# Fitting a helical minibinder to a SnoaL-like protein

A tryptophan on a loop marks one edge of the binding site on the target, a SnoaL-like domain-containing protein from Actinomycetota. Beside it runs a sheet of mixed hydrophobic, polar and charged side chains, which the 63-residue minibinder meets with its first two helices. All structures and binding effects here come from computation rather than experiment.

Target sequence: MTTQLSPAVDHFLAAVEAAEIDGCNVWSPDAVVDATVPNWRFHISGQDAIRAEYAKWFADPGTFEQLRRLPTEDGEVVEYTLAWTEDGVSHAAHHIHLLTVERGLIVADTVVCGGRWPASLLAEMARSA

Starting binder: SMTPEEIAAINERMARRTIRKAIAAGGKPIARVVAAFFRRVFELRQSPLSIAALDRLIEEYLS

This is the structural model for those sequences.
């Protein structure tokens, strides 16, 4: 069976890379994000709240490194390293999203953020893995 | 401030829940991608107790 990548996820990733989340309309009105970050877990309900939170996460233009997209029956699994520069300092973050897409919109997103580190430290740690 | 044991317990619950969701979404192949992600994260965080918990989850769900 050939499953396909979702245009909504294409647009989300493009908006992340360009820091254009404020204009991103890829979520259903009642979408839910189940987010885990270091030492904390929370839920976000509704596209406006999701957009506001992700605009903070993805405030700076970046570049995807090690981006992997795996289509599933009802969406995608997306894993990436995002690298960006913030006040002259290089940073990176590791994320994995379990995304459900219905009728062309993201309706659920289970995201795990592995943390945010200066990119040089992260690259050093990844070579040890 | 949490102890390493308390951190590992939180990480085990997170990993278990996410692995179960991954299995529901696409079976063991998807869950293996999720497990590899958690291994990388727990290695970066230098958390051997979390890695040990993950190994038990891998045996439980993916063997």
């Amino acid at each position: 069976m050939t499953t396909q990548l979702s245009p909504a996820v294409d647009h989300f990733l493009a908006a992340v890379e360009a820091a254009e989340i404020d204009g991103c309309n890829v979520w259903s009105p009642d979408a839910v994000v189940d987010a885990t970050v270091p030492n904390w877990r929370f839920h976000i309900s509704g596209q406006d709240a999701i957009r506001a939170e992700y605009a903070k996460w993805f405030a700076d233009p970046g570049t995807f490194e090690q981006l992997r997209r795996l289509p599933t029956e009802d969406g995608e699994v997306v894993e990436y390293t995002l690298a960006w520069t913030e006040d002259g300092v290089s940073h990176a973050a590791h994320h994995i999203h379990l995304l459900t897409v219905e009728r062309g919109l993201i309706v659920a997103d289970t995201v795990v953020c592995g943390g945010r580190w200066p990119a040089s430290l992260l690259a050093e740690m990844a070579r040890s893995a | 401030s949490m102890t390493p044991e308390e951190i590992a317990a939180i990480n085990e619950r997170m990993a278990r829940r996410t692995i179960r969701k991954a299995i529901a979404a696409g079976g063991k192949p998807i869950a293996r991608v999720v497990a590899a992600f958690f291994r990388r994260v727990f290695e970066l965080r230098q958390s051997p107790l979390s890695i040990a918990a993950l190994d038990r989850l891998i045996e439980e769900y993916l063997s």

Each step makes one or two substitutions in the parent sequence, meaning the best design so far, and is judged against it.

## Step 1: V41Q + E43R

V41Q + E43R is about level with the parent sequence by the score. On helix 2, binder V41 rests against target G114, and the longer glutamine also reaches target H94. Position 43 has no lasting contact with either charge. The extra reach brings no evident benefit, and neither substitution is kept.

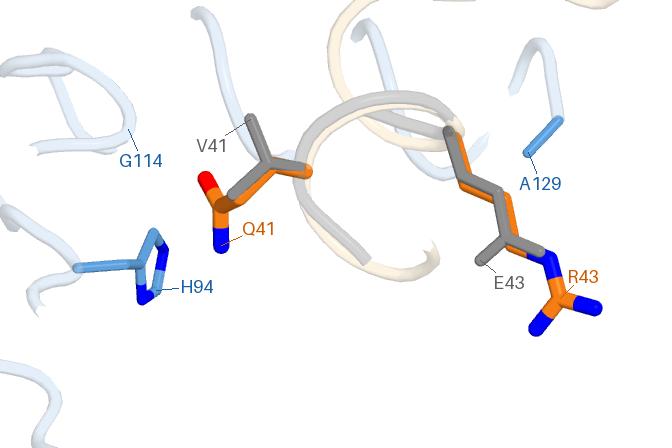
V41Q + E43R, with old side chains in gray, new ones in orange, and target H94, G114 and A129 in blue. These views use one predicted model apiece and draw its polar contacts as dashes; the text follows the consensus of the predictions, so the two can differ.

## Step 2: F37Y

By the score, F37Y is far inferior. Binder F37, on helix 2, lies against the target's sheet at E79, H94, H95, I96 and V112. Tyrosine keeps these contacts and adds hydrogen bonds to the target backbone at H94, V112 and G114. Its hydroxyl may cost more in crowding or lost hydration than those bonds repay. Phenylalanine stays.

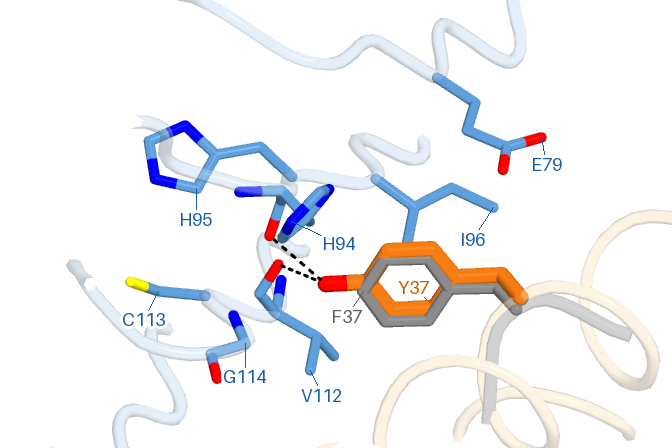
F37Y among target E79, H94 to I96 and V112 to G114.

## Step 3: F37M + R40V

F37M + R40V proves far inferior by the score and is dropped. The pair removes both the binder's ring against the sheet and the salt bridge from binder R40 to target E79. The variant cannot be placed reliably on the target, so its contacts are unknown, and this step cannot divide the blame.

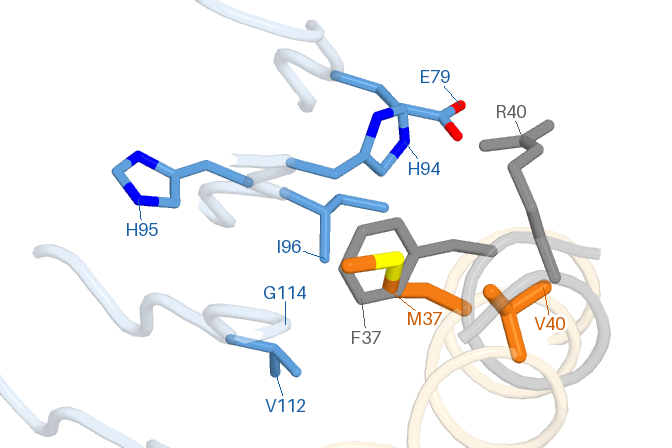
F37M + R40V, with target E79, H94, I96 and V112.

## Step 4: F37Q + R45K

The score rates F37Q + R45K inferior to the parent sequence. Glutamine hydrogen-bonds to the backbone of target H94 and V112 but loses the ring's packing with target E79 and H95. Lysine at binder position 45 still touches target P38, while giving up arginine's contact with target W117 and its bond to the G114 backbone. New contacts along helix 1 apparently do not compensate, and the pair is discarded.

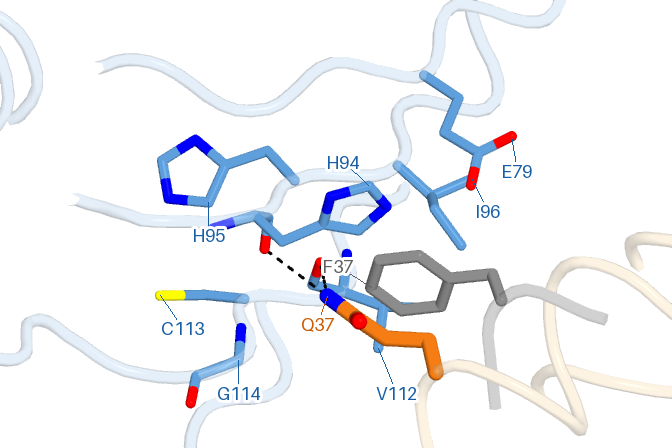
F37Q beside target E79, H94, H95, I96 and V112.

## Step 5: R17F + R40Q

R17F + R40Q comes out inferior by the score. On helix 1, phenylalanine lies against target D34 and R41 but cannot make arginine's hydrogen bond to target T36. Binder Q40 trades the salt bridge with target E79 for a hydrogen bond to target H94 and contact with M125. Binder K21 also loses its salt bridge to target D34. The lost charge pairs may explain the decline, and the parent sequence stands.

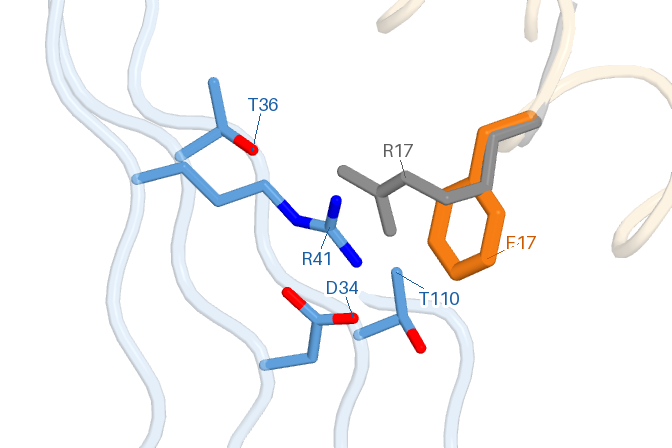
R17F near target D34, T36, R41 and T110.

## Step 6: A25K + E60R

A25K + E60R is superior by the score. Binder A25, on helix 1, touches only target T72. Lysine stretches along target T72, V77, L98 and L99, forms a salt bridge with D74, and hydrogen-bonds to T100 and the L99 backbone. Its hydrocarbon stem suits the nonpolar part of this patch, and its charged tip suits the polar rim.

Binder position 60, on helix 3, makes no persistent contact before or after. K25 is therefore the likelier cause, although it is not tested alone. Both substitutions enter the parent sequence.

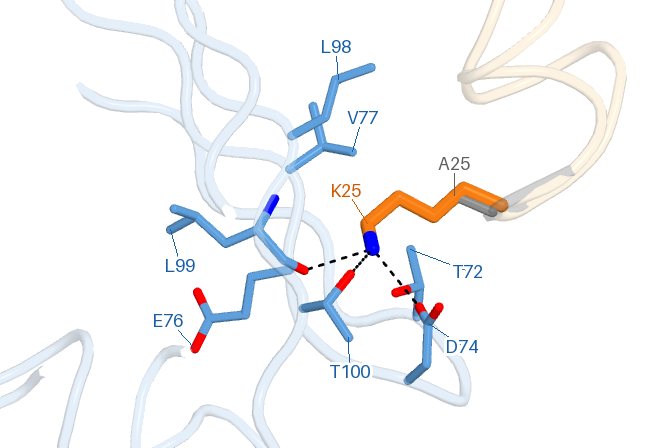
A25K with target T72, D74, V77, L98, L99 and T100.

## Step 7: M2P + I30V

M2P + I30V leaves the score essentially unchanged. Proline in the binder's opening loop loses methionine's contact with target N39. On helix 2, the shorter valine keeps target V77 but no longer reaches L70 or T72. These contacts seem dispensable, but without a gain the pair is not adopted.

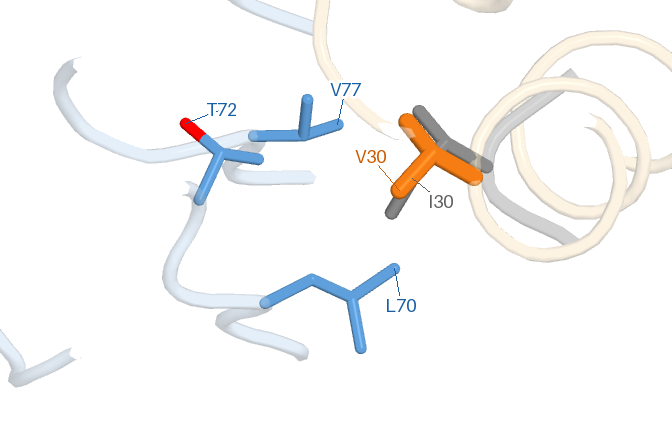
I30V facing target L70, T72 and V77.

## Step 8: F37Q + R45F

With F37Q + R45F, the design is inferior by the score and is set aside. Binder F45 preserves arginine's packing against target P38 and W117. Binder Q37 again bonds to the target backbone while losing target E79 and H95. Two different partners at position 45 now give the same result, which points toward the shared loss of the binder's F37 ring.

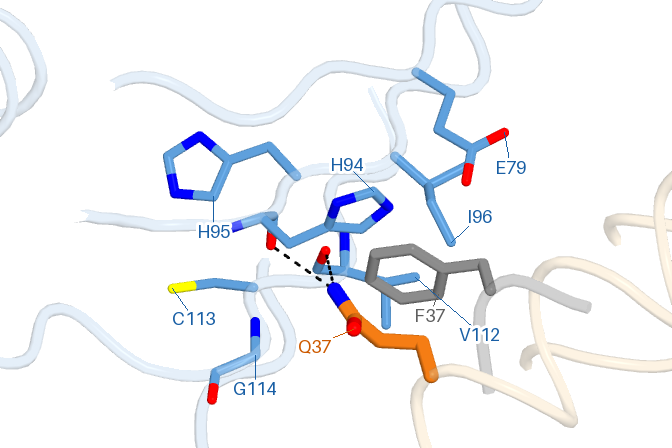
F37Q with target E79, H94 to I96 and V112 to G114.

## Step 9: R45K

R45K alone is comparable to the parent sequence by the score. Lysine keeps contact with target W117 and loses P38, while binder L44 picks up target H94. Arginine is retained, but this tolerance suggests that F37Q drives the decline in step 4.

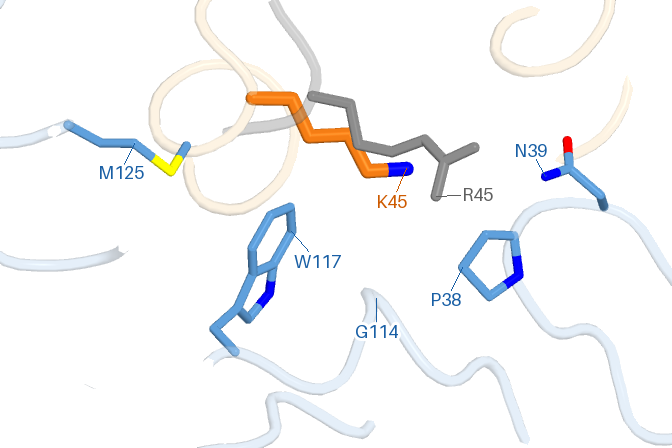
R45K near target P38, G114 and W117.

## Step 10: R17N

The score hardly moves with R17N. In the current parent sequence, binder R17 forms a salt bridge with target D34 but also lies against the positively charged target R41. Asparagine only grazes that arginine. Losing an attraction and a repulsion together may roughly cancel, and binder R17 remains.

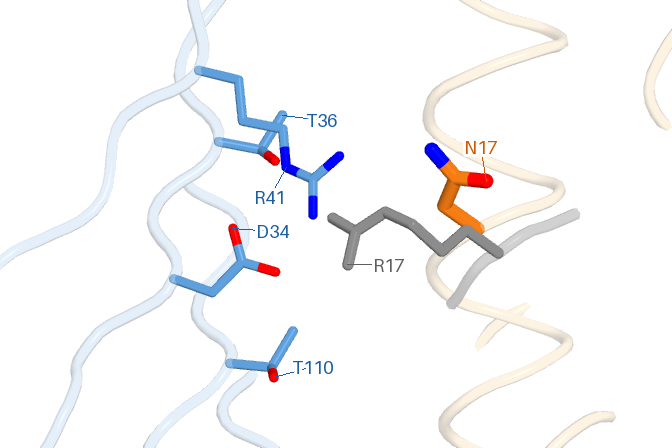
R17N beside target D34, T36, R41 and T110.

## Step 11: V34W + Q46F

V34W + Q46F is inferior by the score, and by a wide margin. Binder V34, on helix 2, touches target I96, whereas tryptophan spreads over target I96, H97, L98, T110 and V112. Meanwhile binder K25 loses its packing with target T72 and V77 and its bond to the L99 backbone, suggesting that the bulky ring disturbs the nearby fit. In a binder loop, Q46F loses faint contact with target M125 and S128 and may also contribute. Neither is kept.

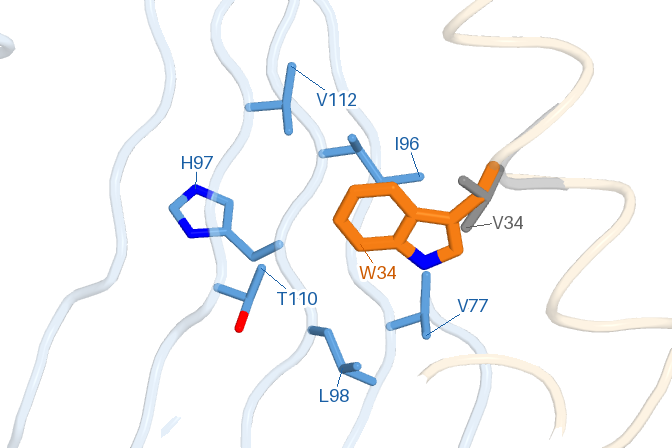
V34W among target V77, I96, H97, L98, T110 and V112.

## Step 12: M2V

M2V roughly ties with the parent sequence by the score and is not carried forward. Like proline earlier, valine gives up the contact with target N39, so this end of the binder appears to contribute little.

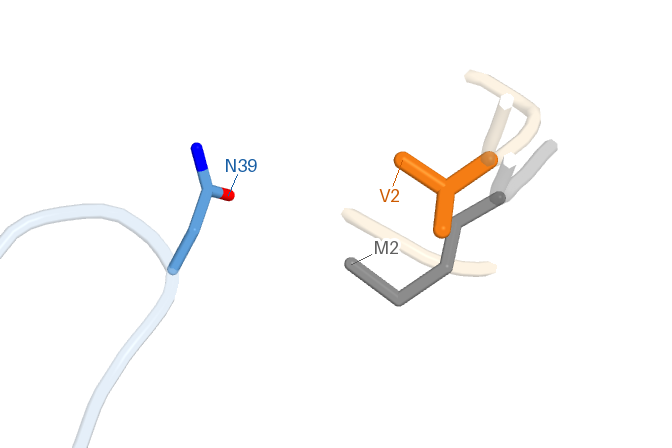
M2V shown with target N39.

## Step 13: V34I

Judged by the score, V34I is inferior. Isoleucine keeps the contact with target I96 and adds L98, so the contacts alone do not explain the loss. Together with the tryptophan result, it suggests little room for anything larger than valine, which stays.

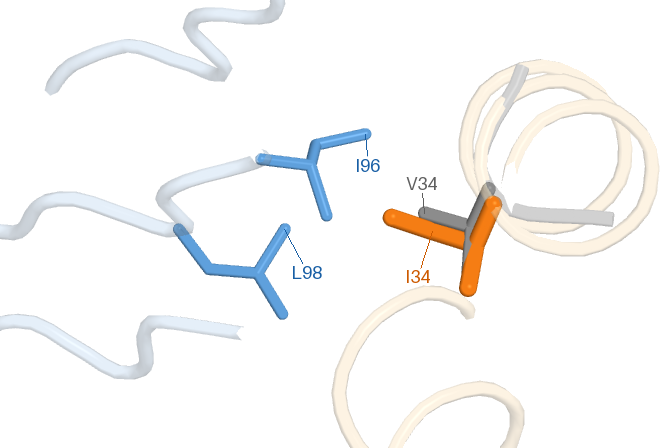
V34I against target I96 and L98.

## Step 14: K25L + R40S

K25L + R40S yields a design that is inferior by the score. Leucine touches only target L98, losing the rest of lysine's packing and its polar bonds to target D74, L99 and T100. Serine preserves the hydrogen bond to target H94 that binder R40 makes in this parent sequence. Losing lysine is thus the more plausible cause, though the effects are not separated. Both are rejected.

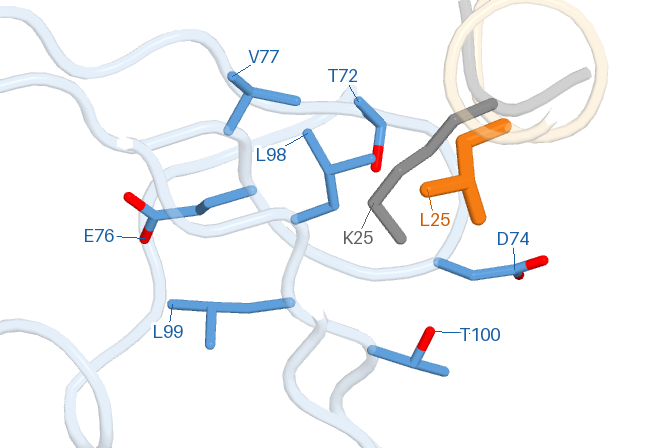
K25L with target T72, D74, V77, L98, L99 and T100.

## Step 15: V33G + L44F

The score finds V33G + L44F far inferior, and the parent sequence holds. Binder V33 normally leans on target R68 and L70, and binder L44 on target W117 and L122. No trustworthy bound arrangement emerges for the variant. Glycine could loosen helix 2, or phenylalanine could crowd the target's tryptophan, but both ideas are conjecture.

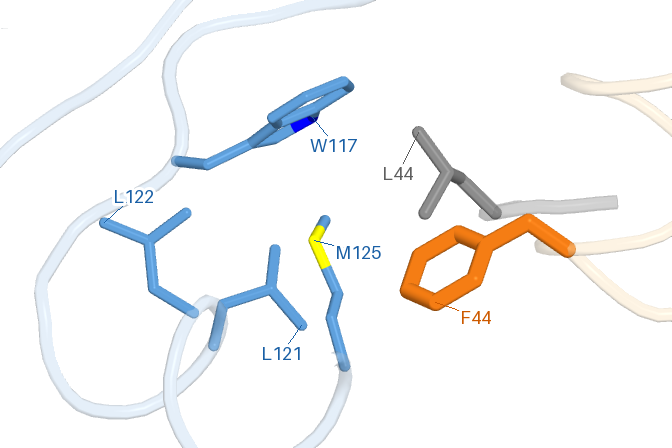
L44F with target W117, L121, L122 and M125.

## Step 16: F38V

F38V is on a par with the parent sequence by the score. Binder F38, on helix 2, touches target V112, while valine makes no consistent contact. This ring seems much less important than its neighbor at position 37, though it is left in place.

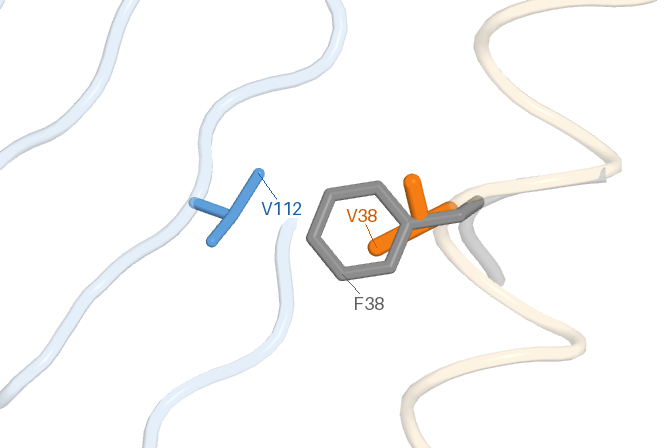
F38V near target V112.

## Step 17: F37M

On its own, F37M is far inferior by the score and is discarded. Methionine still meets target H94, I96 and V112 but misses E79 and H95, and binder V41 loses target G114. Hydrophobic character alone appears insufficient, especially as the glutamine variants suffer less. The site probably favors the particular shape of a flat, unsubstituted ring.

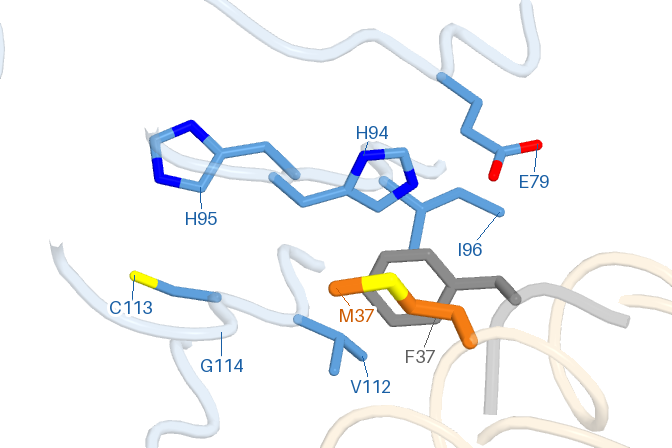
F37M among target E79, H94 to I96 and V112 to G114.

## Step 18: M14N

By the score, M14N is superior. On helix 1, asparagine keeps methionine's contact with target T36 and adds target R41. Binder N11 gains a hydrogen bond to target N39, while binder M2 loses that residue and binder I30 loses target T72. A compact polar side chain may suit this polar patch and let the helix settle differently. M14N joins the parent sequence.

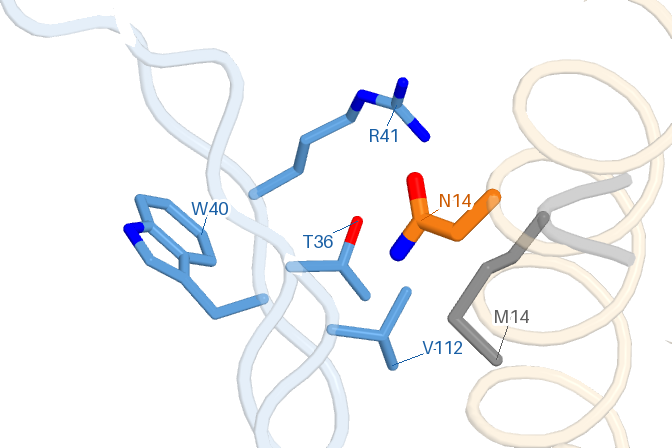
M14N beside target T36, W40, R41 and V112.

## Step 19: A31G + E43R

A31G + E43R is far inferior by the score and is not kept. Neither helix 2 position holds a regular target contact in the parent sequence, and the variant has no dependable placement, so contacts offer no explanation. Since E43R is tolerated alongside V41Q in step 1, suspicion falls on glycine, whose flexibility may destabilize the helix.

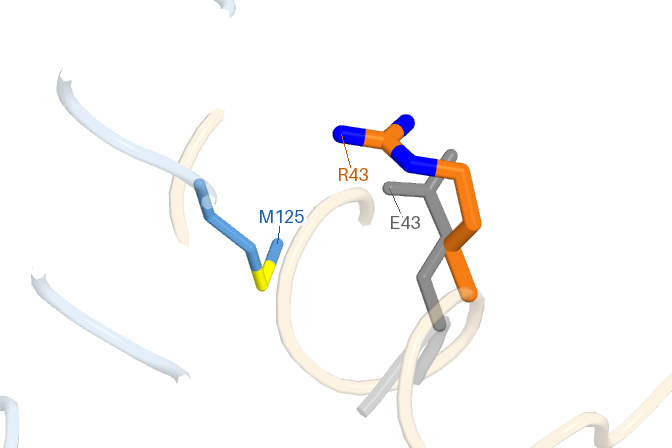
E43R with target M125, the variant laid onto the earlier design's pose.

## The resulting design: M14N + A25K + E60R

The best design carries M14N + A25K + E60R. It is far superior to the start by the score, and its interface is predicted with confidence.

Final binder: SMTPEEIAAINERNARRTIRKAIAKGGKPIARVVAAFFRRVFELRQSPLSIAALDRLIERYLS

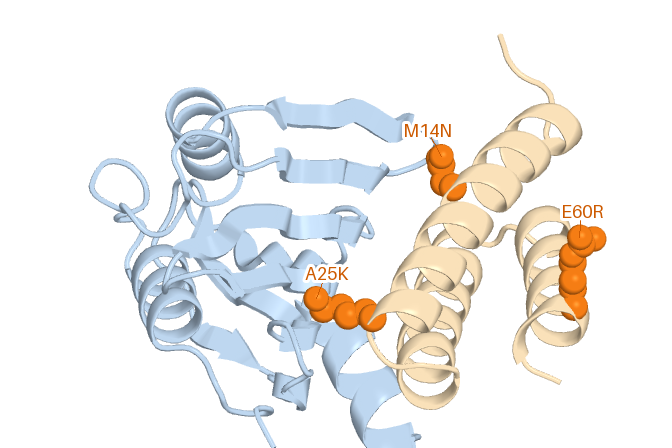
The whole final complex, with the target in pale blue, the binder in pale orange, and the side chains of M14N + A25K + E60R as orange spheres.

## What this target wants from a binder

On helix 2, the predictions favor phenylalanine at binder position 37, lying against target E79, H94, H95, I96 and V112. Every design with tyrosine, methionine or glutamine there fares worse. They also favor a small valine at position 34. Binder V33, R40 and L44 look worth keeping, although they are only changed in pairs.

On helix 1, the predictions favor lysine at binder position 25, where it can cross target V77 and L98 to reach D74 and T100, and a small polar asparagine at position 14, beside target T36 and R41. Binder K21 supplies a modelled salt bridge to target D34 but is never varied. Binder positions 2, 30, 38, 41 and 45 each tolerate some change, and position 17 accepts asparagine.

The predictions discourage extra bulk at position 34 and, more tentatively, glycine within helix 2. They also warn against pursuing contacts for their own sake: on this target's sheet, added hydrogen bonds or packing can accompany weaker predicted binding, probably because the side chain no longer fits.